# Fitting a minibinder to a HigA antitoxin

This site poses a problem of mixed chemistry: nonpolar side chains lie among amides, hydroxyls and charged groups, and a binder has to cover the former without stranding the latter. The target is a HigA family addiction module antitoxin from Xanthocytophaga, possibly just one domain of it.

Target sequence: MQKMTIHPGLIIKSYLTQGQISSSFAAQKMGMHASQFCDILNGKRDLNSRVALLLEQEFGYSARELMHLQAEYDLEKERSLLTKQGLLP

Starting minibinder, 92 residues: MEKAKKRLKKLLKFLEENPMDEEERKNKLYSSMADNILEMIKENPEELEETRKILIKLFKKGFKEEDLPFYKENFEFIFDFNLSLFEKFKKQ

A model of the two together, with the target as the first chain:
């Protein structure tokens, strides 16, 4: 079982950095506000499938892999909360 | 190595002086970790295992006890991911 607590925004940021693409340029290409995109990169906003598909369209990053990371992040975060509340072991 | 230590020290001081929710704090720490991993891989591509040993020990001190059960696995994921990215873009 994987204990992943890494927000996919960190992965997206690494992709952009390696490709020498600024976050503002990426947001512009994706047609979204730079502040909203930066919130995703910094883990303040969830990645949704719309943004994941735009990233795949514009830069070739696998939307499936990114959404999988978001799902694992959500599950582990919620598992921790439910365990603290006594609703899971 | 000294660059990573100085950056972490500076980040920890910033986090202490600027309270934020725990999720945001953790994301900033992992983001700094990823940046430093990538930089050290680029600078020392022939010393990957030494780089791994140094950075996993260094960044551990930034995390609270409640986050330590996730730390090693998260570090290894971030390290391996950045290594695979470095290899991919080196060929391009």
């Amino acid at each position: 079982m994987q204990k992943m607590t890494i927000h996919p925004g960190l992965i997206i940021k690494s992709y952009l950095t390696q490709g020498q693409i600024s976050s503002s340029f990426a947001a512009q290409k994706m047609g979204m506000h730079a502040s909203q995109f930066c919130d995703i990169l910094n883990g303040k906003r969830d990645l949704n499938s719309r943004v994941a598909l735009l990233l795949e369209q514009e830069f070739g990053y696998s939307a499936r892999e990114l959404m999988h990371l978001q799902a694992e992040y959500d599950l582990e975060k919620e598992r921790s909360l439910l365990t603290k509340q006594g609703l899971l072991p | 190595m000294e660059k990573a230590k100085k950056r972490l020290k500076k980040l920890l001081k910033f986090l202490e002086e600027n309270p934020m929710d725990e999720e945001e704090r953790k994301n900033k720490l992992y983001s700094s970790m990823a940046d430093n991993i990538l930089e050290m891989i680029k600078e020392n591509p022939e010393e990957l295992e030494e780089t791994r040993k140094i950075l996993i020990k260094l960044f551990k001190k930034g995390f609270k006890e409640e986050d330590l059960p996730f730390y090693k696995e998260n570090f290894e994921f971030i390290f391996d991911f950045n290594l695979s990215l470095f290899e991919k873009f080196k060929k391009q």

All structures and effects here come from a predictive model rather than measurement, and real binding may differ. The binder faces the target with helices 2 and 4. Each trial edits the working design, the best so far, and is compared with it. Edited residues always belong to the binder, and the residues they touch to the target.

## Helix 4 and its neighbours

What happens with Ser31→Asn and Phe81→Pro? Ser31, on helix 2, hydrogen-bonds to the target's Lys13, while Phe81, on helix 4, rests on Ile11, Ser14 and Tyr15. The pair is predicted to diminish binding sharply, and no reliable complex emerges. Proline both removes the ring and tends to break helices, making it the likelier cause.

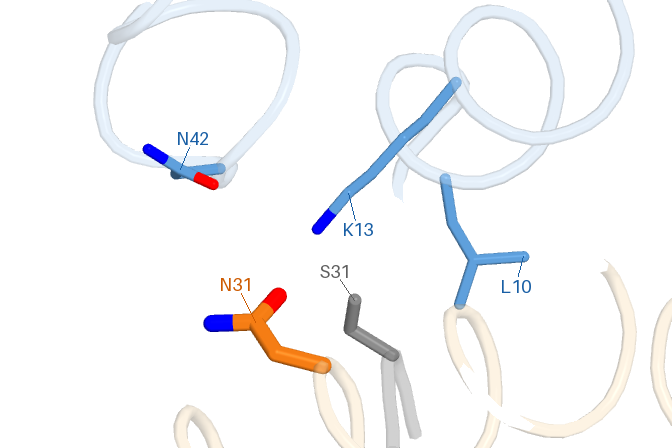
Ser31→Asn, overlaid on the earlier pose near Leu10, Lys13 and Asn42, with the old side chain gray, the new one orange and target residues blue. Each close-up shows one of several predicted models, with close polar atoms joined by dashes; the text goes by what most predictions agree on, which may be fewer bonds.

How about Phe81→Ala with Lys42→Glu, a charge reversal at a helix 2 residue that only grazes Gln18? The modelled interaction gets far weaker, again without a trustworthy pose. Alanine suits helices, so losing the ring may be damaging in itself, though the charge could contribute.

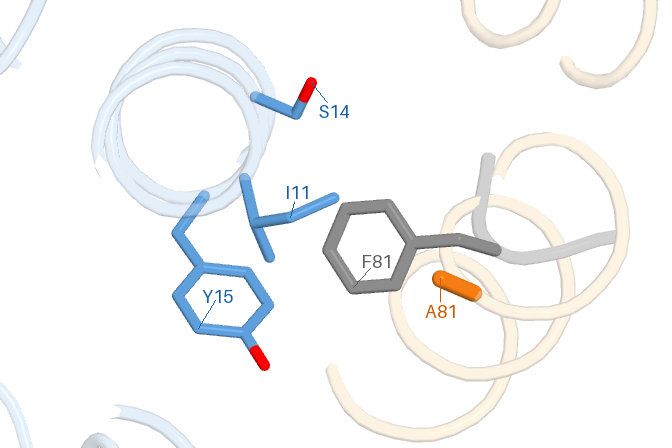
Phe81→Ala beside the target's Ile11, Ser14 and Tyr15.

What do Glu23→Arg and Phe77→Leu do? Glu23, on helix 2, hydrogen-bonds to Tyr73, and Phe77, on helix 4, lies against Met4, Ile11 and Leu69. This variant is much less likely to bind, by the model, which cannot place it confidently. Leucine may underfill that nonpolar patch, and arginine may be unwelcome near the target's Lys77.

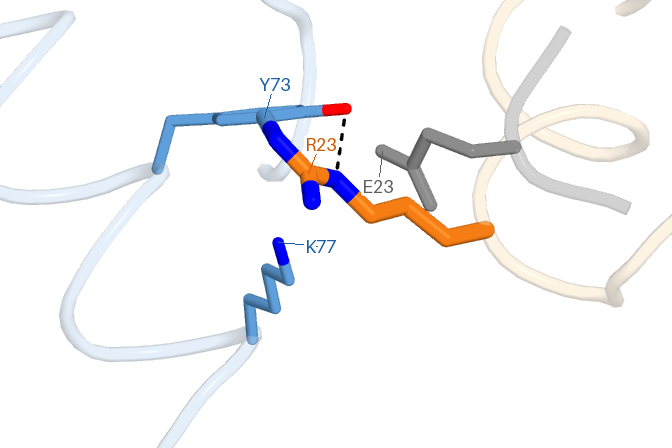
Glu23→Arg near the target's Tyr73 and Lys77.

Do Glu76→Asp and Ile78→Leu matter? Both are on helix 4, where Glu76 has no lasting target contact and Ile78 touches Ile6 and Leu10. The edits are expected to enhance affinity, and both enter the working design. Asp76 stays off the target and Leu78 keeps the same partners, so contacts do not explain the gain.

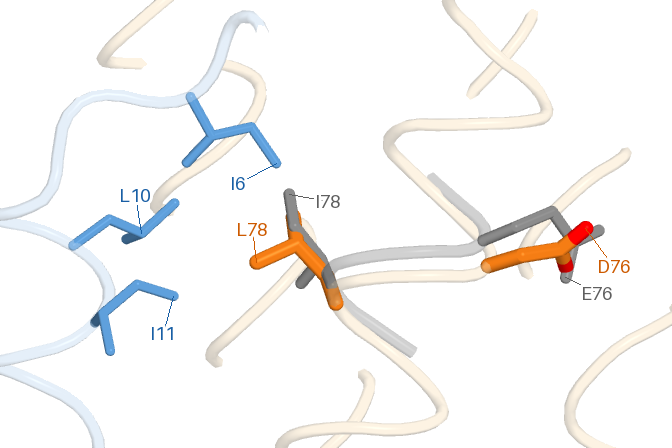
Ile78→Leu and Glu76→Asp, with the target's Ile6, Leu10 and Ile11.

## The surface from Met4 to Gly19

What follows from Phe81→Leu and Phe89→Leu? Phe81 covers Ile11, Ser14 and Tyr15, and Phe89, farther along helix 4, covers Gln18 and Gly19. The variant is predicted to bind far more weakly. Leu81 loses Ser14 and Leu89 loses Gly19, while the binder's Asn74 gives up its hydrogen bond to Thr5. Flat rings probably span this surface better than branched chains.

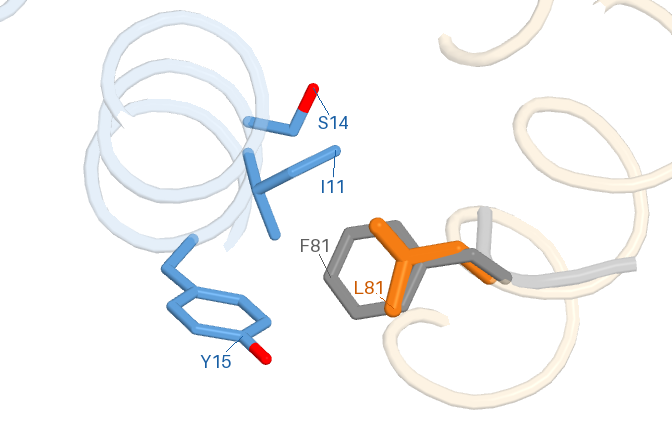
Phe81→Leu against the target's Ile11, Ser14 and Tyr15.

What about Leu38→Phe and Phe86→Tyr? Leu38, on helix 2, leans on Gln18, which Phe86 just brushes from helix 4. These edits are expected to reduce affinity greatly, leaving no dependable pose. Added bulk on both sides of Gln18 may crowd it.

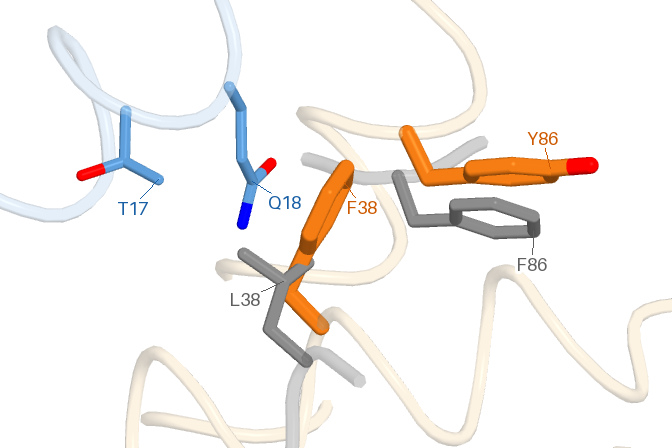
Leu38→Phe and Phe86→Tyr near the target's Thr17 and Gln18.

How does the binder take Glu23→Thr, Phe70→Leu and Phe77→Arg? Glu23 now pairs with Lys77 as well as Tyr73; Phe70, on helix 4, touches Lys3, Thr5 and Glu76; and Phe77 holds its nonpolar patch. The modelled interaction weakens severely. Thr23 touches Met4 and Lys77 but lacks the hydrogen bond and salt bridge, Leu70 shifts to Lys3 and Met4, and Arg77 hardly reaches the target. A charged group is probably a poor cover for that patch.

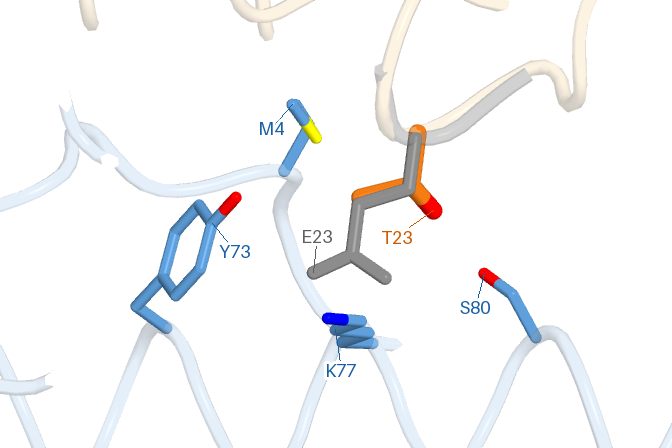
Glu23→Thr near the target's Met4, Tyr73 and Lys77, with the old binder overlaid on the new pose.

Where do Ala34→Ser, Phe77→Leu and Leu78→Ile lead? Ala34, on helix 2, and Leu78 both touch Leu10; Leu78 also meets Ile6, and Phe77 covers Met4, Ile11 and Leu69. Together they are predicted to diminish binding heavily, and the complex becomes uncertain. Leu77 is again a suspect, but serine also puts a hydroxyl beside a nonpolar residue, and Ile78 undoes a retained edit.

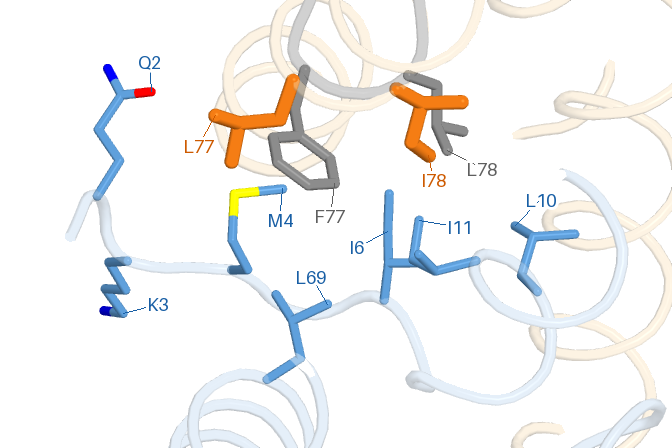
Phe77→Leu and Leu78→Ile, overlaid on the earlier pose near the target's Met4, Ile6, Leu10, Ile11 and Leu69.

What comes of Asn74→Ile and Phe89→His? Asn74 hydrogen-bonds to Thr5 and touches Ile6, while Phe89 lies over Gln18 and Gly19. By the model, binding becomes much less likely. Ile74 meets Met4 and Ile6 but cannot make that hydrogen bond, and His89 keeps only Gln18. The binder's Glu24 also loses its salt bridge to Lys44. Extra nonpolar contact apparently fails to repay these losses.

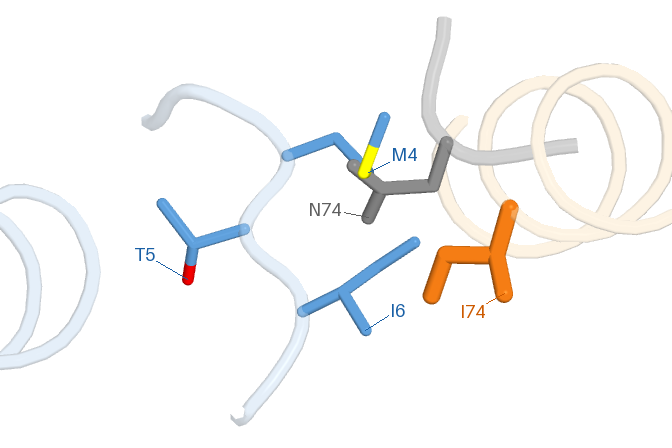
Asn74→Ile beside the target's Met4, Thr5 and Ile6.

And Phe77→Gln, Phe81→Leu and Leu85→Phe together? These successive turns of helix 4 cover the target from Met4 and Ile11 to Ser14, Tyr15 and Gln18. The variant is predicted to bind much more weakly, with no convincing pose. A new ring at 85 seemingly cannot replace those at 77 and 81.

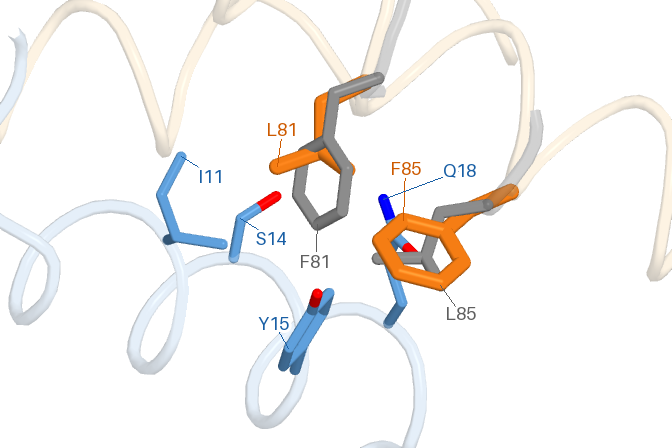
Phe81→Leu and Leu85→Phe along the target's Ile11, Ser14, Tyr15 and Gln18.

## Helix 2 and the pocket by His7

What changes with Asn27→Phe and Ala34→Val? Asn27 only skims His7, Asn42, Gly43 and Tyr73, and Ala34 touches Leu10. The pair is predicted to boost binding, and the working design takes both. Phe27 settles against His7, Leu10, Leu41, Asn42 and Gly43, and the binder's Asp35 gains a salt bridge to Lys13. Val34 makes only light contact, so the ring filling an underused pocket is the likelier explanation.

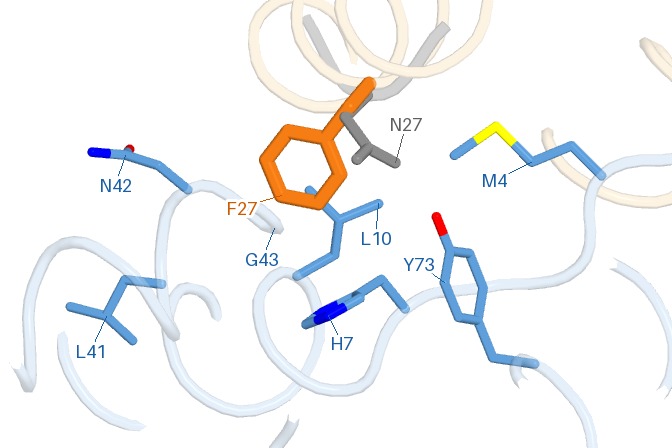
Asn27→Phe among the target's His7, Leu10, Leu41, Asn42 and Gly43.

What about Phe27→Tyr with Leu38→Pro? Phe27 occupies that pocket, and Leu38 now touches Thr17 and Gln18. Predicted affinity is essentially unchanged, so neither edit is kept. Tyr27 retains the ring's contacts, reaches Met4 and hydrogen-bonds to the backbone of Leu10, Leu41 and Gly43, while Pro38 loses Thr17. A gain from tyrosine may be offset by helix strain, or both edits may be neutral.

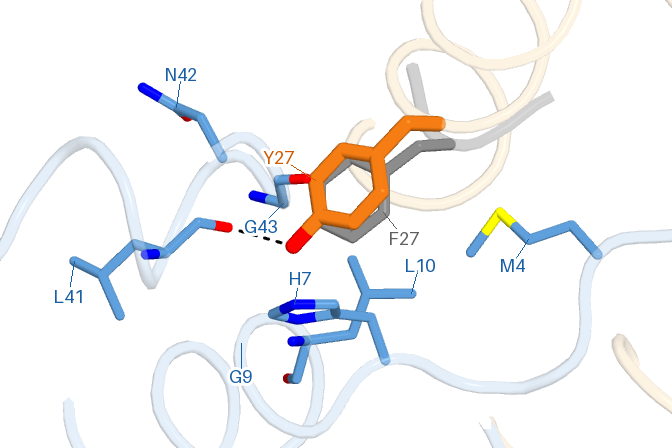
Phe27→Tyr with the target's Met4, His7, Leu10, Leu41 and Gly43.

How do Phe27→Gly and Phe81→Leu fare? One ring sits by His7 and Leu10, the other over Ile11, Ser14 and Tyr15. The modelled interaction gets drastically weaker, and no credible pose remains. Glycine would empty the pocket and loosen helix 2, though Leu81 could share the blame.

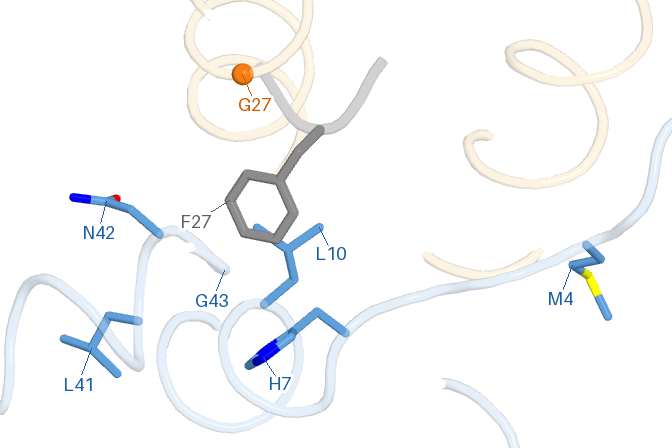
Phe27→Gly by the target's His7, Leu10, Leu41, Asn42 and Gly43.

## Around Ile6, Ile11 and Lys13

What is the effect of Phe77→Glu and Leu78→Ile? At this stage Phe77 rests on Ile11, and Leu78 on Ile6 and Leu10. A large reduction in affinity is expected. Glu77 makes no lasting contact, and Ile78 keeps only Ile6. As with the other replacements at 77, losing a broad nonpolar face is the probable cause.

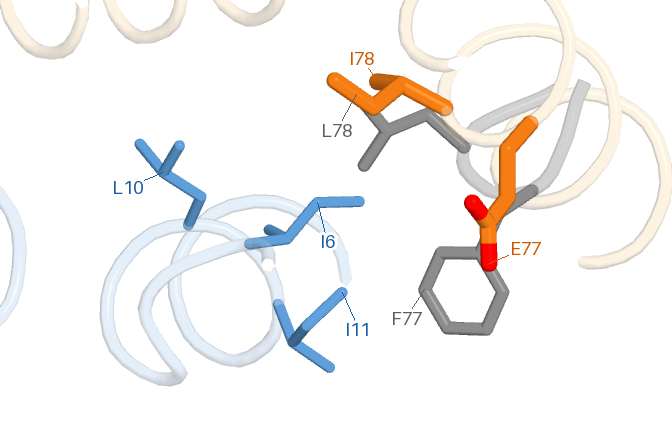
Phe77→Glu and Leu78→Ile near the target's Ile6, Leu10 and Ile11.

What happens with Glu23→Arg and Asn74→Phe? Here Glu23 scarcely meets Tyr73, and Asn74 touches Ile6. The variant is predicted to bind more weakly. Arg23 lies against Tyr73 and Lys77, and Phe74 against Met4 and Ile6, so contact actually grows. Like charges near Lys77, or the loss of a polar group near Thr5, may outweigh it.

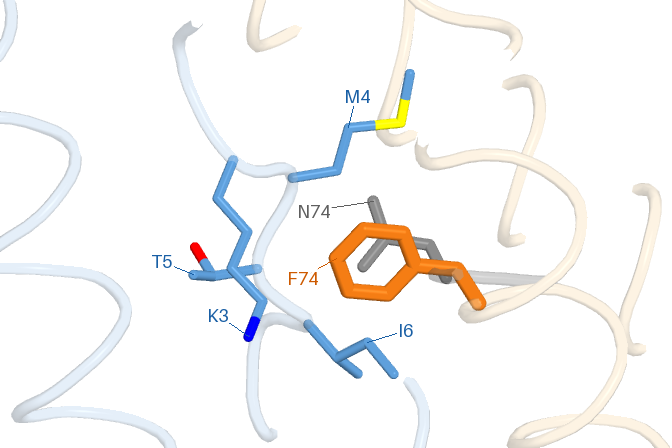
Asn74→Phe beside the target's Lys3, Met4, Thr5 and Ile6.

What do Ser31→Asp, Leu38→Gln and Phe81→Tyr bring? Ser31 hydrogen-bonds to Lys13, Leu38 touches Thr17 and Gln18, and Phe81 covers Ile11, Ser14 and Tyr15. They are expected to enhance affinity, and all are carried forward. Asp31 touches Leu10 and takes over the Lys13 salt bridge from the binder's Asp35. Gln38 stays on Gln18, and Tyr81 on Ile11 and Ser14, while the binder's Lys88 and Phe89 pick up Tyr15. Pairing the charge while preserving the ring plausibly helps, though no edit is isolated.

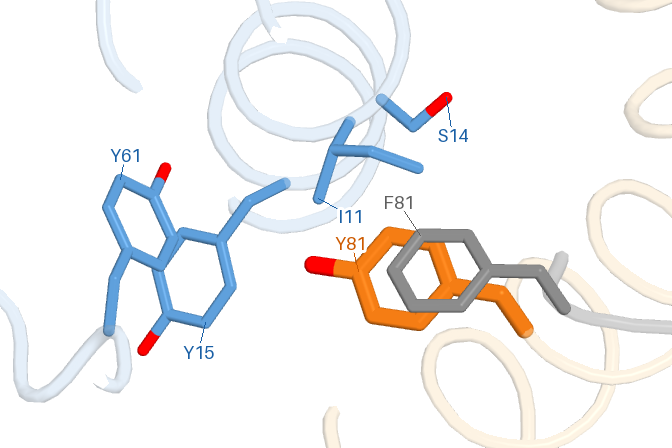
Phe81→Tyr with the target's Ile11, Ser14, Tyr15 and Tyr61.

## What the site wants

That variant is the best overall, with a confidently modelled interface, and it is predicted to bind far more tightly than the starting design.

Final sequence: MEKAKKRLKKLLKFLEENPMDEEERKFKLYDSMVDNIQEMIKENPEELEETRKILIKLFKKGFKEEDLPFYKENFDFLFDYNLSLFEKFKKQ

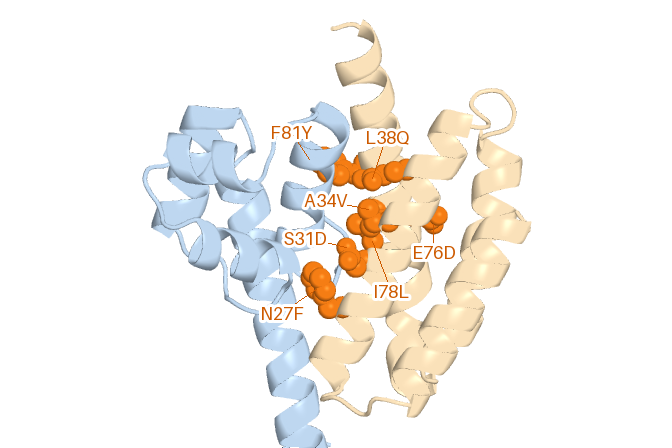
The final complex, with the target pale blue, the binder pale orange and side chains that differ from the start as orange spheres.

Since edits always come in groups, single-position lessons are inferences. The predictions favor aromatic rings at binder positions 27, in the pocket by His7 and Leu10; 77, over Met4 and Ile11; and 81, over Ile11 and Ser14. Phenylalanine or tyrosine appears to suit 27 and 81, while 77 does best with phenylalanine. Leu78 on Ile6, with Leu85 and Phe89 around Tyr15 and Gln18, extends the nonpolar cover.

The favored polar partners are Asp31 for the target's Lys13, Asn74 for Thr5 and Glu23 for Tyr73, while position 38 seems fairly tolerant. The predictions argue against smaller or charged replacements for the central rings, arginine at 23, nonpolar residues at 74 and added bulk on both sides of Gln18.